# Tuning a minibinder for a bacterial anti-sigma factor antagonist

The target, an anti-sigma factor antagonist: MELQVEQSGDIERLTFAGELTVQHSDKLRVSLMRTLDSVNHVFIDLENVTSVDLSCLQLLCSACHSSQKLNKLLTITDKRPEIFKKAIEDAGYSRHVGCASTINKSCLWIENGN

The starting binder: SLKEKIRIVLKLYKKASKNPELKEFMENSMELFKEIVSDPEVSEKQKETATDQSMKTALVYLKRN

The predicted pose of the binder on its target:
Amino acid sequence: MELQVEQSGDIERLTFAGELTVQHSDKLRVSLMRTLDSVNHVFIDLENVTSVDLSCLQLLCSACHSSQKLNKLLTITDKRPEIFKKAIEDAGYSRHVGCASTINKSCLWIENGN
Amino acid sequence: SLKEKIRIVLKLYKKASKNPELKEFMENSMELFKEIVSDPEVSEKQKETATDQSMKTALVYLKRN
Repeated sequence: MELQVEQSGDIERLTFAGELTVQHSDKLRVSLMRTLDSVNHVFIDLENVTSVDLSCLQLLCSACHSSQKLNKLLTITDKRPEIFKKAIEDAGYSRHVGCASTINKSCLWIENGN
Repeated sequence: SLKEKIRIVLKLYKKASKNPELKEFMENSMELFKEIVSDPEVSEKQKETATDQSMKTALVYLKRN
């Protein structure tokens, strides 16, 4: 798992590449928690991610819930790999369960807040 | 057997949530899991996938701690 962090003012972009699996989930968890402590708007870029399992989806969901409690925004950017979309569908997450942000009324899992 | 696996997953998540560092993550993951397996629009195959992967995740975190 590779991670690049770009911060500009009150926004931080986390760019992940490689495998977002349970073996790397602690690094993912810590990076999400640190970012939510630092800025009010988080963008997560998954374009170059090659493997995803449910632990990644659970962590992103948990981070989204934490952002809502803090009145902060967490958004996954538009270029989402097919393996990420497939993992969401296979586990039934595409039904907006546990993922919607009440602040921006969009679903973390589906592009454009559907 | 799916119901039995679901009960096991919930017990594992509750156990893992006793670690203060992981408590919020494990509790949020457990609630999401409950929402998925109780949703009538989620297929049995999707529920099996979510259950099996949730069990694997919980076991990895318990093994680390």

Every structure and binding effect described here comes from computation, not measurement.

## 1. E24R and Y61L

What happens to binding with E24R in the binder's second helix and Y61L in its third? It likely drops sharply.

Originally, E24 hydrogen-bonds to the target's S66, while Y61 lies against the target's S25 and hydrogen-bonds to it. The variant cannot be placed reliably on the target, so neither swap can be singled out. The starting binder remains the template, our best design so far.

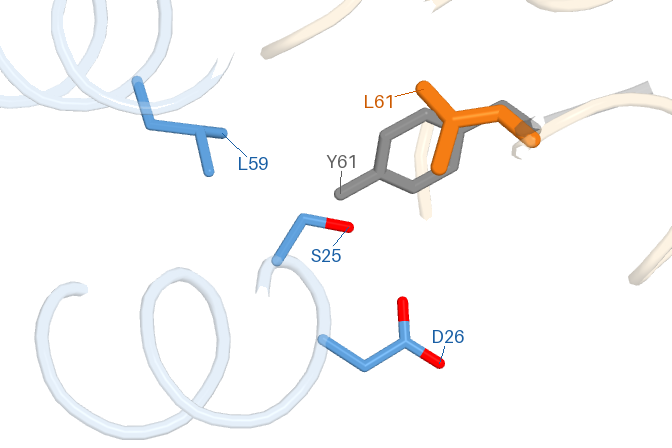
Y61L with target residues S25, D26 and L59, showing the old side chain in gray, the new in orange and the target in blue. Each close-up shows one of several predicted models, with close polar atoms joined by dashes; only those that persist from model to model count as bonds in the text.

## 2. V42A and A50V

Do V42A and A50V leave affinity intact? Yes, it is predicted to hold.

Loop residue V42 only grazes the target's G92 and R95, so alanine gives up little. In the third helix, valine rests on the target's A91 just as A50 does. Neither swap is kept.

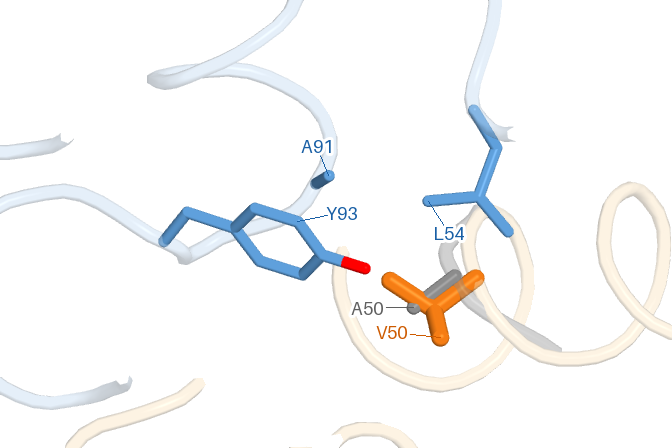
A50V with target residues L54, A91 and Y93.

## 3. E24W and N28V

Is the variant with E24W and N28V a downgrade from the template? No, it is a large predicted upgrade.

Both sit in the second helix. Tryptophan keeps the hydrogen bond to the target's S66 and spreads across its R29, M33, L59, S62 and A63. Valine gives up N28's hydrogen bond to S62 but nestles against the target's S62 and H65. Burying more nonpolar surface plausibly helps, though the credit belongs to the pair. This becomes the template.

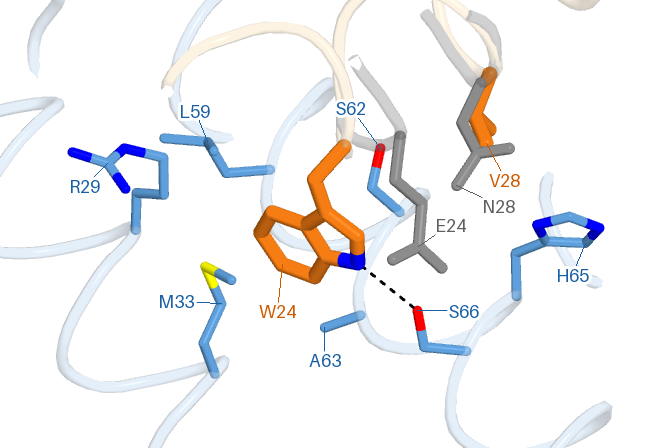
E24W and N28V with target residues R29, M33, L59, S62, A63, H65 and S66.

## 4. D39E

Does D39E affect how the binder holds the target? It seems to: modelled binding weakens greatly.

In this template, loop residue D39 has no stable partner. The longer glutamate reaches the target's V97, while the binder's W24 loses the target's R29 and L59, and its L32 loses Y93. Pushing a charge against a nonpolar side chain may unsettle the fit. D39 stays.

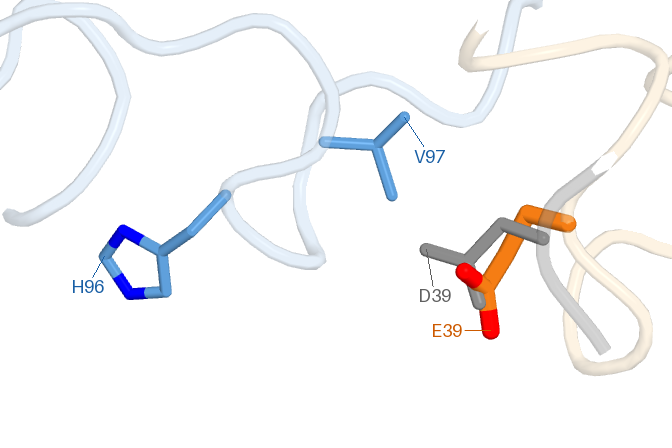
D39E with target residues H96 and V97.

## 5. L32K

Would L32K be preferred over the template? Yes, it is predicted to bind better.

In the second helix, L32 touches the target's Y93 and V97. Lysine keeps only Y93, and the binder's I36 picks up the target's G92. Lysine's carbon chain can lie along an aromatic ring with its charge left in water, but the contacts don't clearly explain the gain. K32 joins the template.

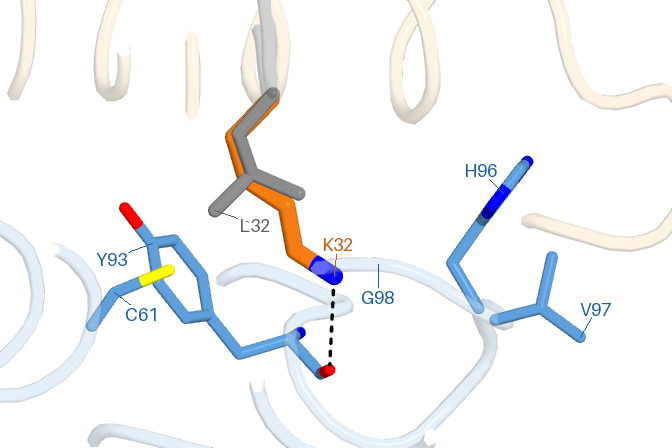
L32K with target residues C61, Y93, H96, V97 and G98.

## 6. W24E and K32I

What happens to binding with W24E and K32I? It likely stays put.

Glutamate trades tryptophan's broad footprint for a salt bridge to the target's K69. Isoleucine keeps the target's Y93 and adds its C61 and G98. The swaps may each be harmless or may offset one another. The template is unchanged.

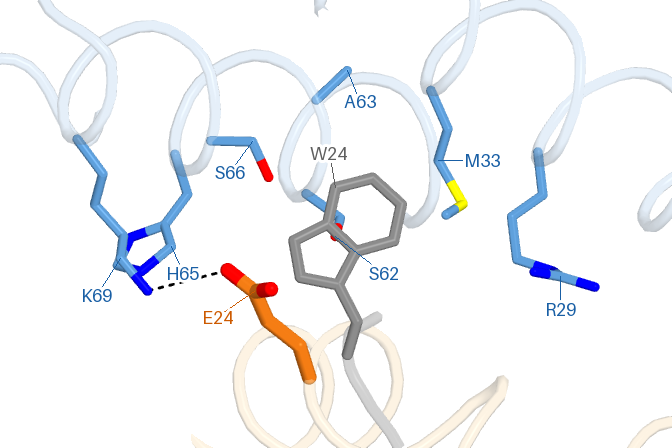
W24E with target residues R29, M33, S62, A63, H65, S66 and K69.

## 7. V42A and A50G

Does affinity survive V42A and A50G intact? No, it is expected to fall.

V42 now leans on the target's R95, which alanine hardly reaches. Glycine loses A50's contact with the target's A91 and tends to destabilize helices. V42A was tolerated in step 2, which casts suspicion on glycine, but the template and partner swap were different there. Both swaps are dropped.

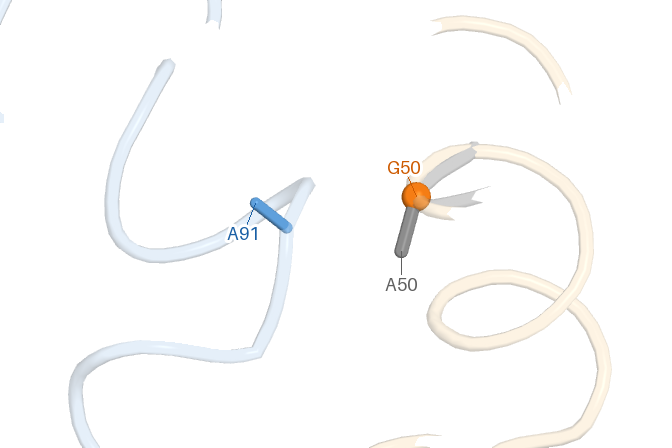
A50G with target residue A91.

## 8. V28A and R64E

Should V28A with R64E count as a downgrade? Yes, the prediction is weaker binding.

Alanine keeps the target's S62 but falls short of H65. Near the end of the third helix, R64 hydrogen-bonds to the target's S25 and forms a salt bridge with D26, whereas glutamate puts a negative charge beside that aspartate. Lost packing, repulsion or both could be responsible. V28 and R64 stay.

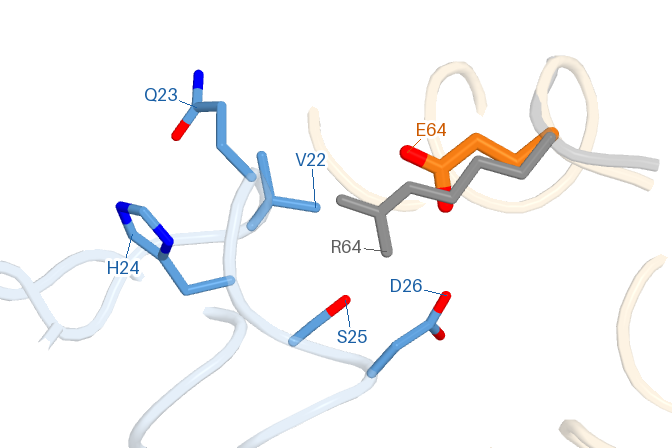
R64E with target residues V22, Q23, H24, S25 and D26.

## 9. S29E

Does S29E affect binding? Apparently so: predicted binding becomes much weaker.

The binder's small S29, in the second helix, sits against the target's Q58. With glutamate, no trustworthy bound arrangement emerges. A longer, charged side chain probably cannot fit this close to the target's helix. Serine stays.

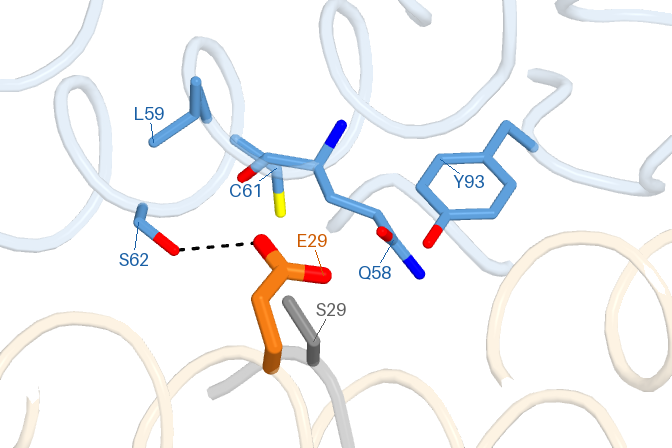
S29E with target residues Q58, L59, C61, S62 and Y93.

## 10. E21R and R64L

Would E21R with R64L be preferred for engaging the target? No, neither design has a predicted edge.

In the second helix, arginine replaces E21's salt bridge to the target's R29 with a backbone hydrogen bond and brings like charges together. Leucine surrenders R64's polar links and only brushes the target's S25. The binder's D39 gains a salt bridge to the target's R95, which may compensate. The template stands.

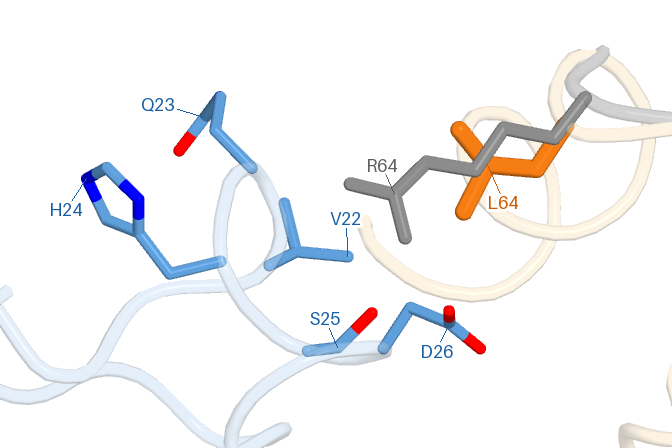
R64L with target residues V22, Q23, H24, S25 and D26.

## 11. Q53A and R64I

What do Q53A and R64I do to binding? Likely very little.

In the third helix, alanine touches the target's L54 just as Q53 does. Isoleucine at 64 finds no lasting contact, and the binder's D39 again pairs with the target's R95. R64's salt bridge looks dispensable, suggesting that step 8 suffered from repulsion or the smaller residue at 28. Neither swap is kept.

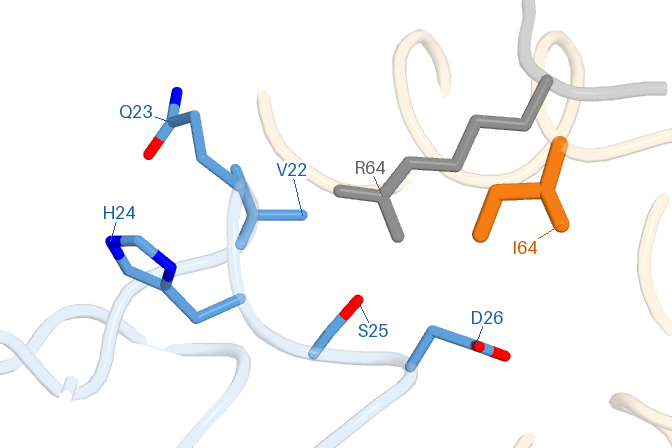
R64I with target residues V22, Q23, H24, S25 and D26.

## 12. D39H

Does D39H leave affinity intact? Yes, according to the model.

D39 only skims the target's R95 and H96 here, and histidine makes no consistent contact. Step 4's loss therefore seems tied to glutamate and where it lands, more than to a need for aspartate. The template keeps D39.

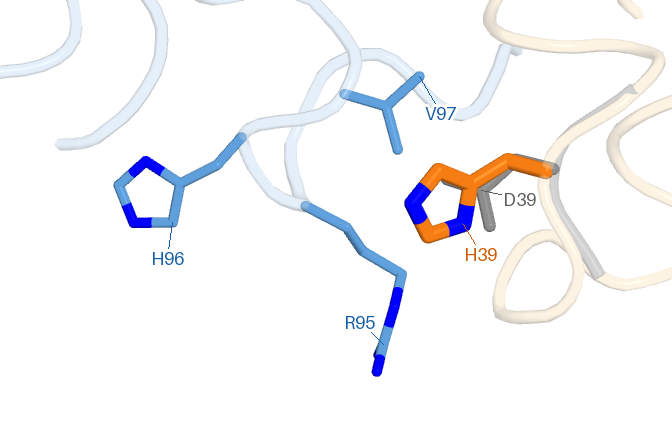
D39H with target residues R95, H96 and V97.

## 13. W24E and T57V

Is W24E with T57V a downgrade? No, it is a predicted upgrade.

Glutamate again swaps tryptophan's packing for a salt bridge to the target's K69. In the third helix, valine keeps T57's contact with the target's V22, and a methyl in place of a hydroxyl should suit that nonpolar partner. The binder's Y13 and F25 also settle onto the target's Q58, and its L22 onto R29. Neither swap is tested alone, so they share the credit and enter the template together.

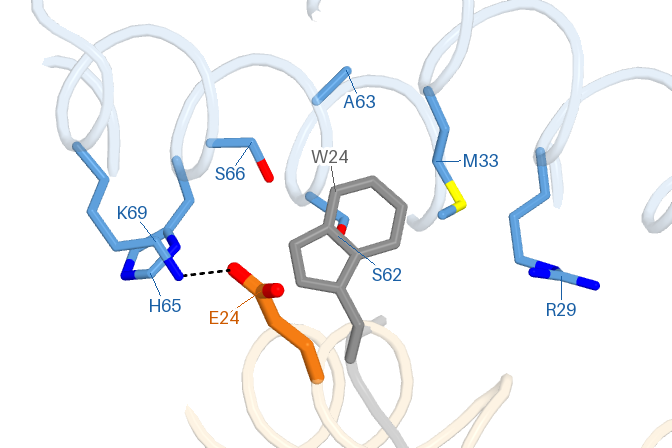
W24E with target residues R29, M33, S62, A63, H65, S66 and K69.

## 14. E21L and S54H

Do E21L and S54H affect binding? They seem to: it weakens in the model.

Leucine loses E21's backbone hydrogen bond with the target's R29. In the third helix, histidine presses on the target's L54, which S54 hardly reaches. Meanwhile, the binder's Y13, K32 and Q46 lose packing against the target's Q58, C61 and G92, respectively. The added bulk may shift the binder, though either swap could be the cause. Both are dropped.

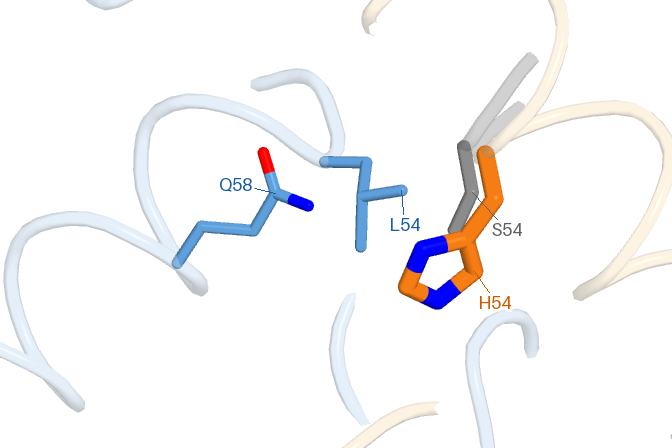
S54H with target residues L54 and Q58.

## 15. I36F

Would I36F be preferred over the template? No, the template is predicted to bind far better.

In the second helix, I36 fits against the target's G92 and Y93. Phenylalanine leaves Y93 and lies on A91 and G92 instead, while the binder's V28 loses the target's S62 and its Y13 loses packing on Q58. The ring is probably too bulky for this spot. I36 stays.

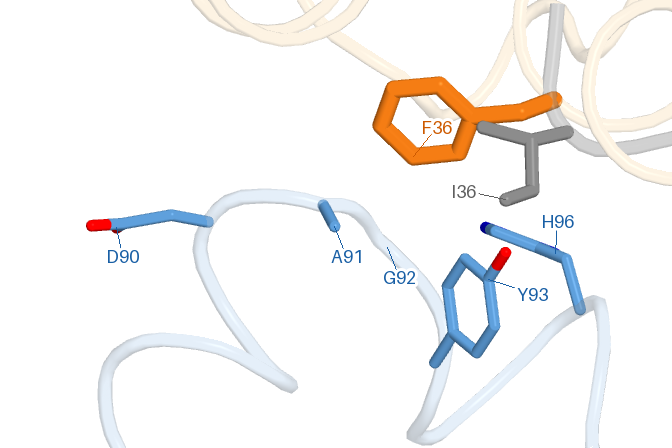
I36F with target residues D90, A91, G92, Y93 and H96.

## 16. Y61M

What happens to binding in the Y61M variant? It likely stays about level.

Y61 rests on the target's V22 and S55 and hydrogen-bonds to Q58, while methionine only grazes V22 and S25. New hydrogen bonds from the binder's E24 to the target's H65 and S66 may make up the difference. Tyrosine is evidently not essential in this template, but it is retained.

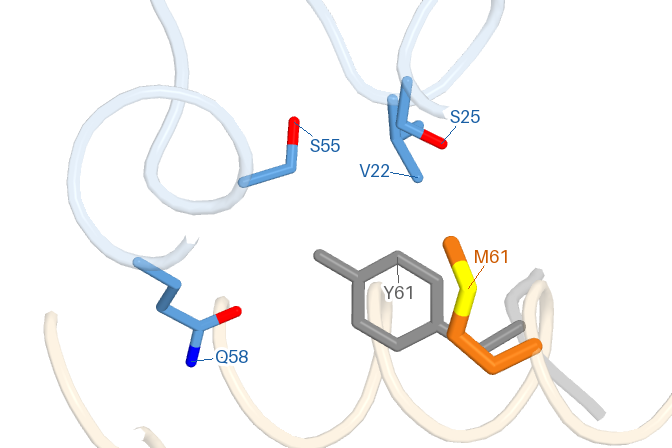
Y61M with target residues V22, S25, S55 and Q58.

## What this target wants

The best design comes from step 13 and is predicted to bind far better than the start. It carries N28V, L32K and T57V, with position 24 back at glutamate.

Its sequence: SLKEKIRIVLKLYKKASKNPELKEFMEVSMEKFKEIVSDPEVSEKQKETATDQSMKVALVYLKRN

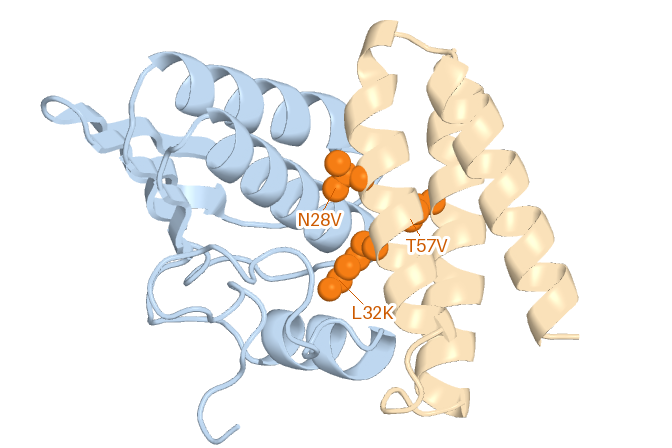
The final complex, with the target in pale blue, the binder in pale orange and side chains that differ from the start as orange spheres.

The predictions favor a snug fit along the binder's second helix: F25 on the target's Q58 and L59, valine at 28 on C61, S62 and H65, a small serine at 29 against Q58, lysine at 32 on Y93, and isoleucine at 36 on G92 and Y93. Position 24 can take glutamate facing the target's K69 or tryptophan lying across the neighboring helical surface.

On the third helix, they favor alanine or valine at 50 against the target's A91, and valine at 57 against V22. Positions 53, 61 and 64 look more forgiving.

They argue most strongly against glutamate at 29 or 39 and phenylalanine at 36, as well as the E24R and Y61L pair. Glycine at 50, histidine at 54 and a negative charge at 64 are also suspect, though each is tested only alongside another swap.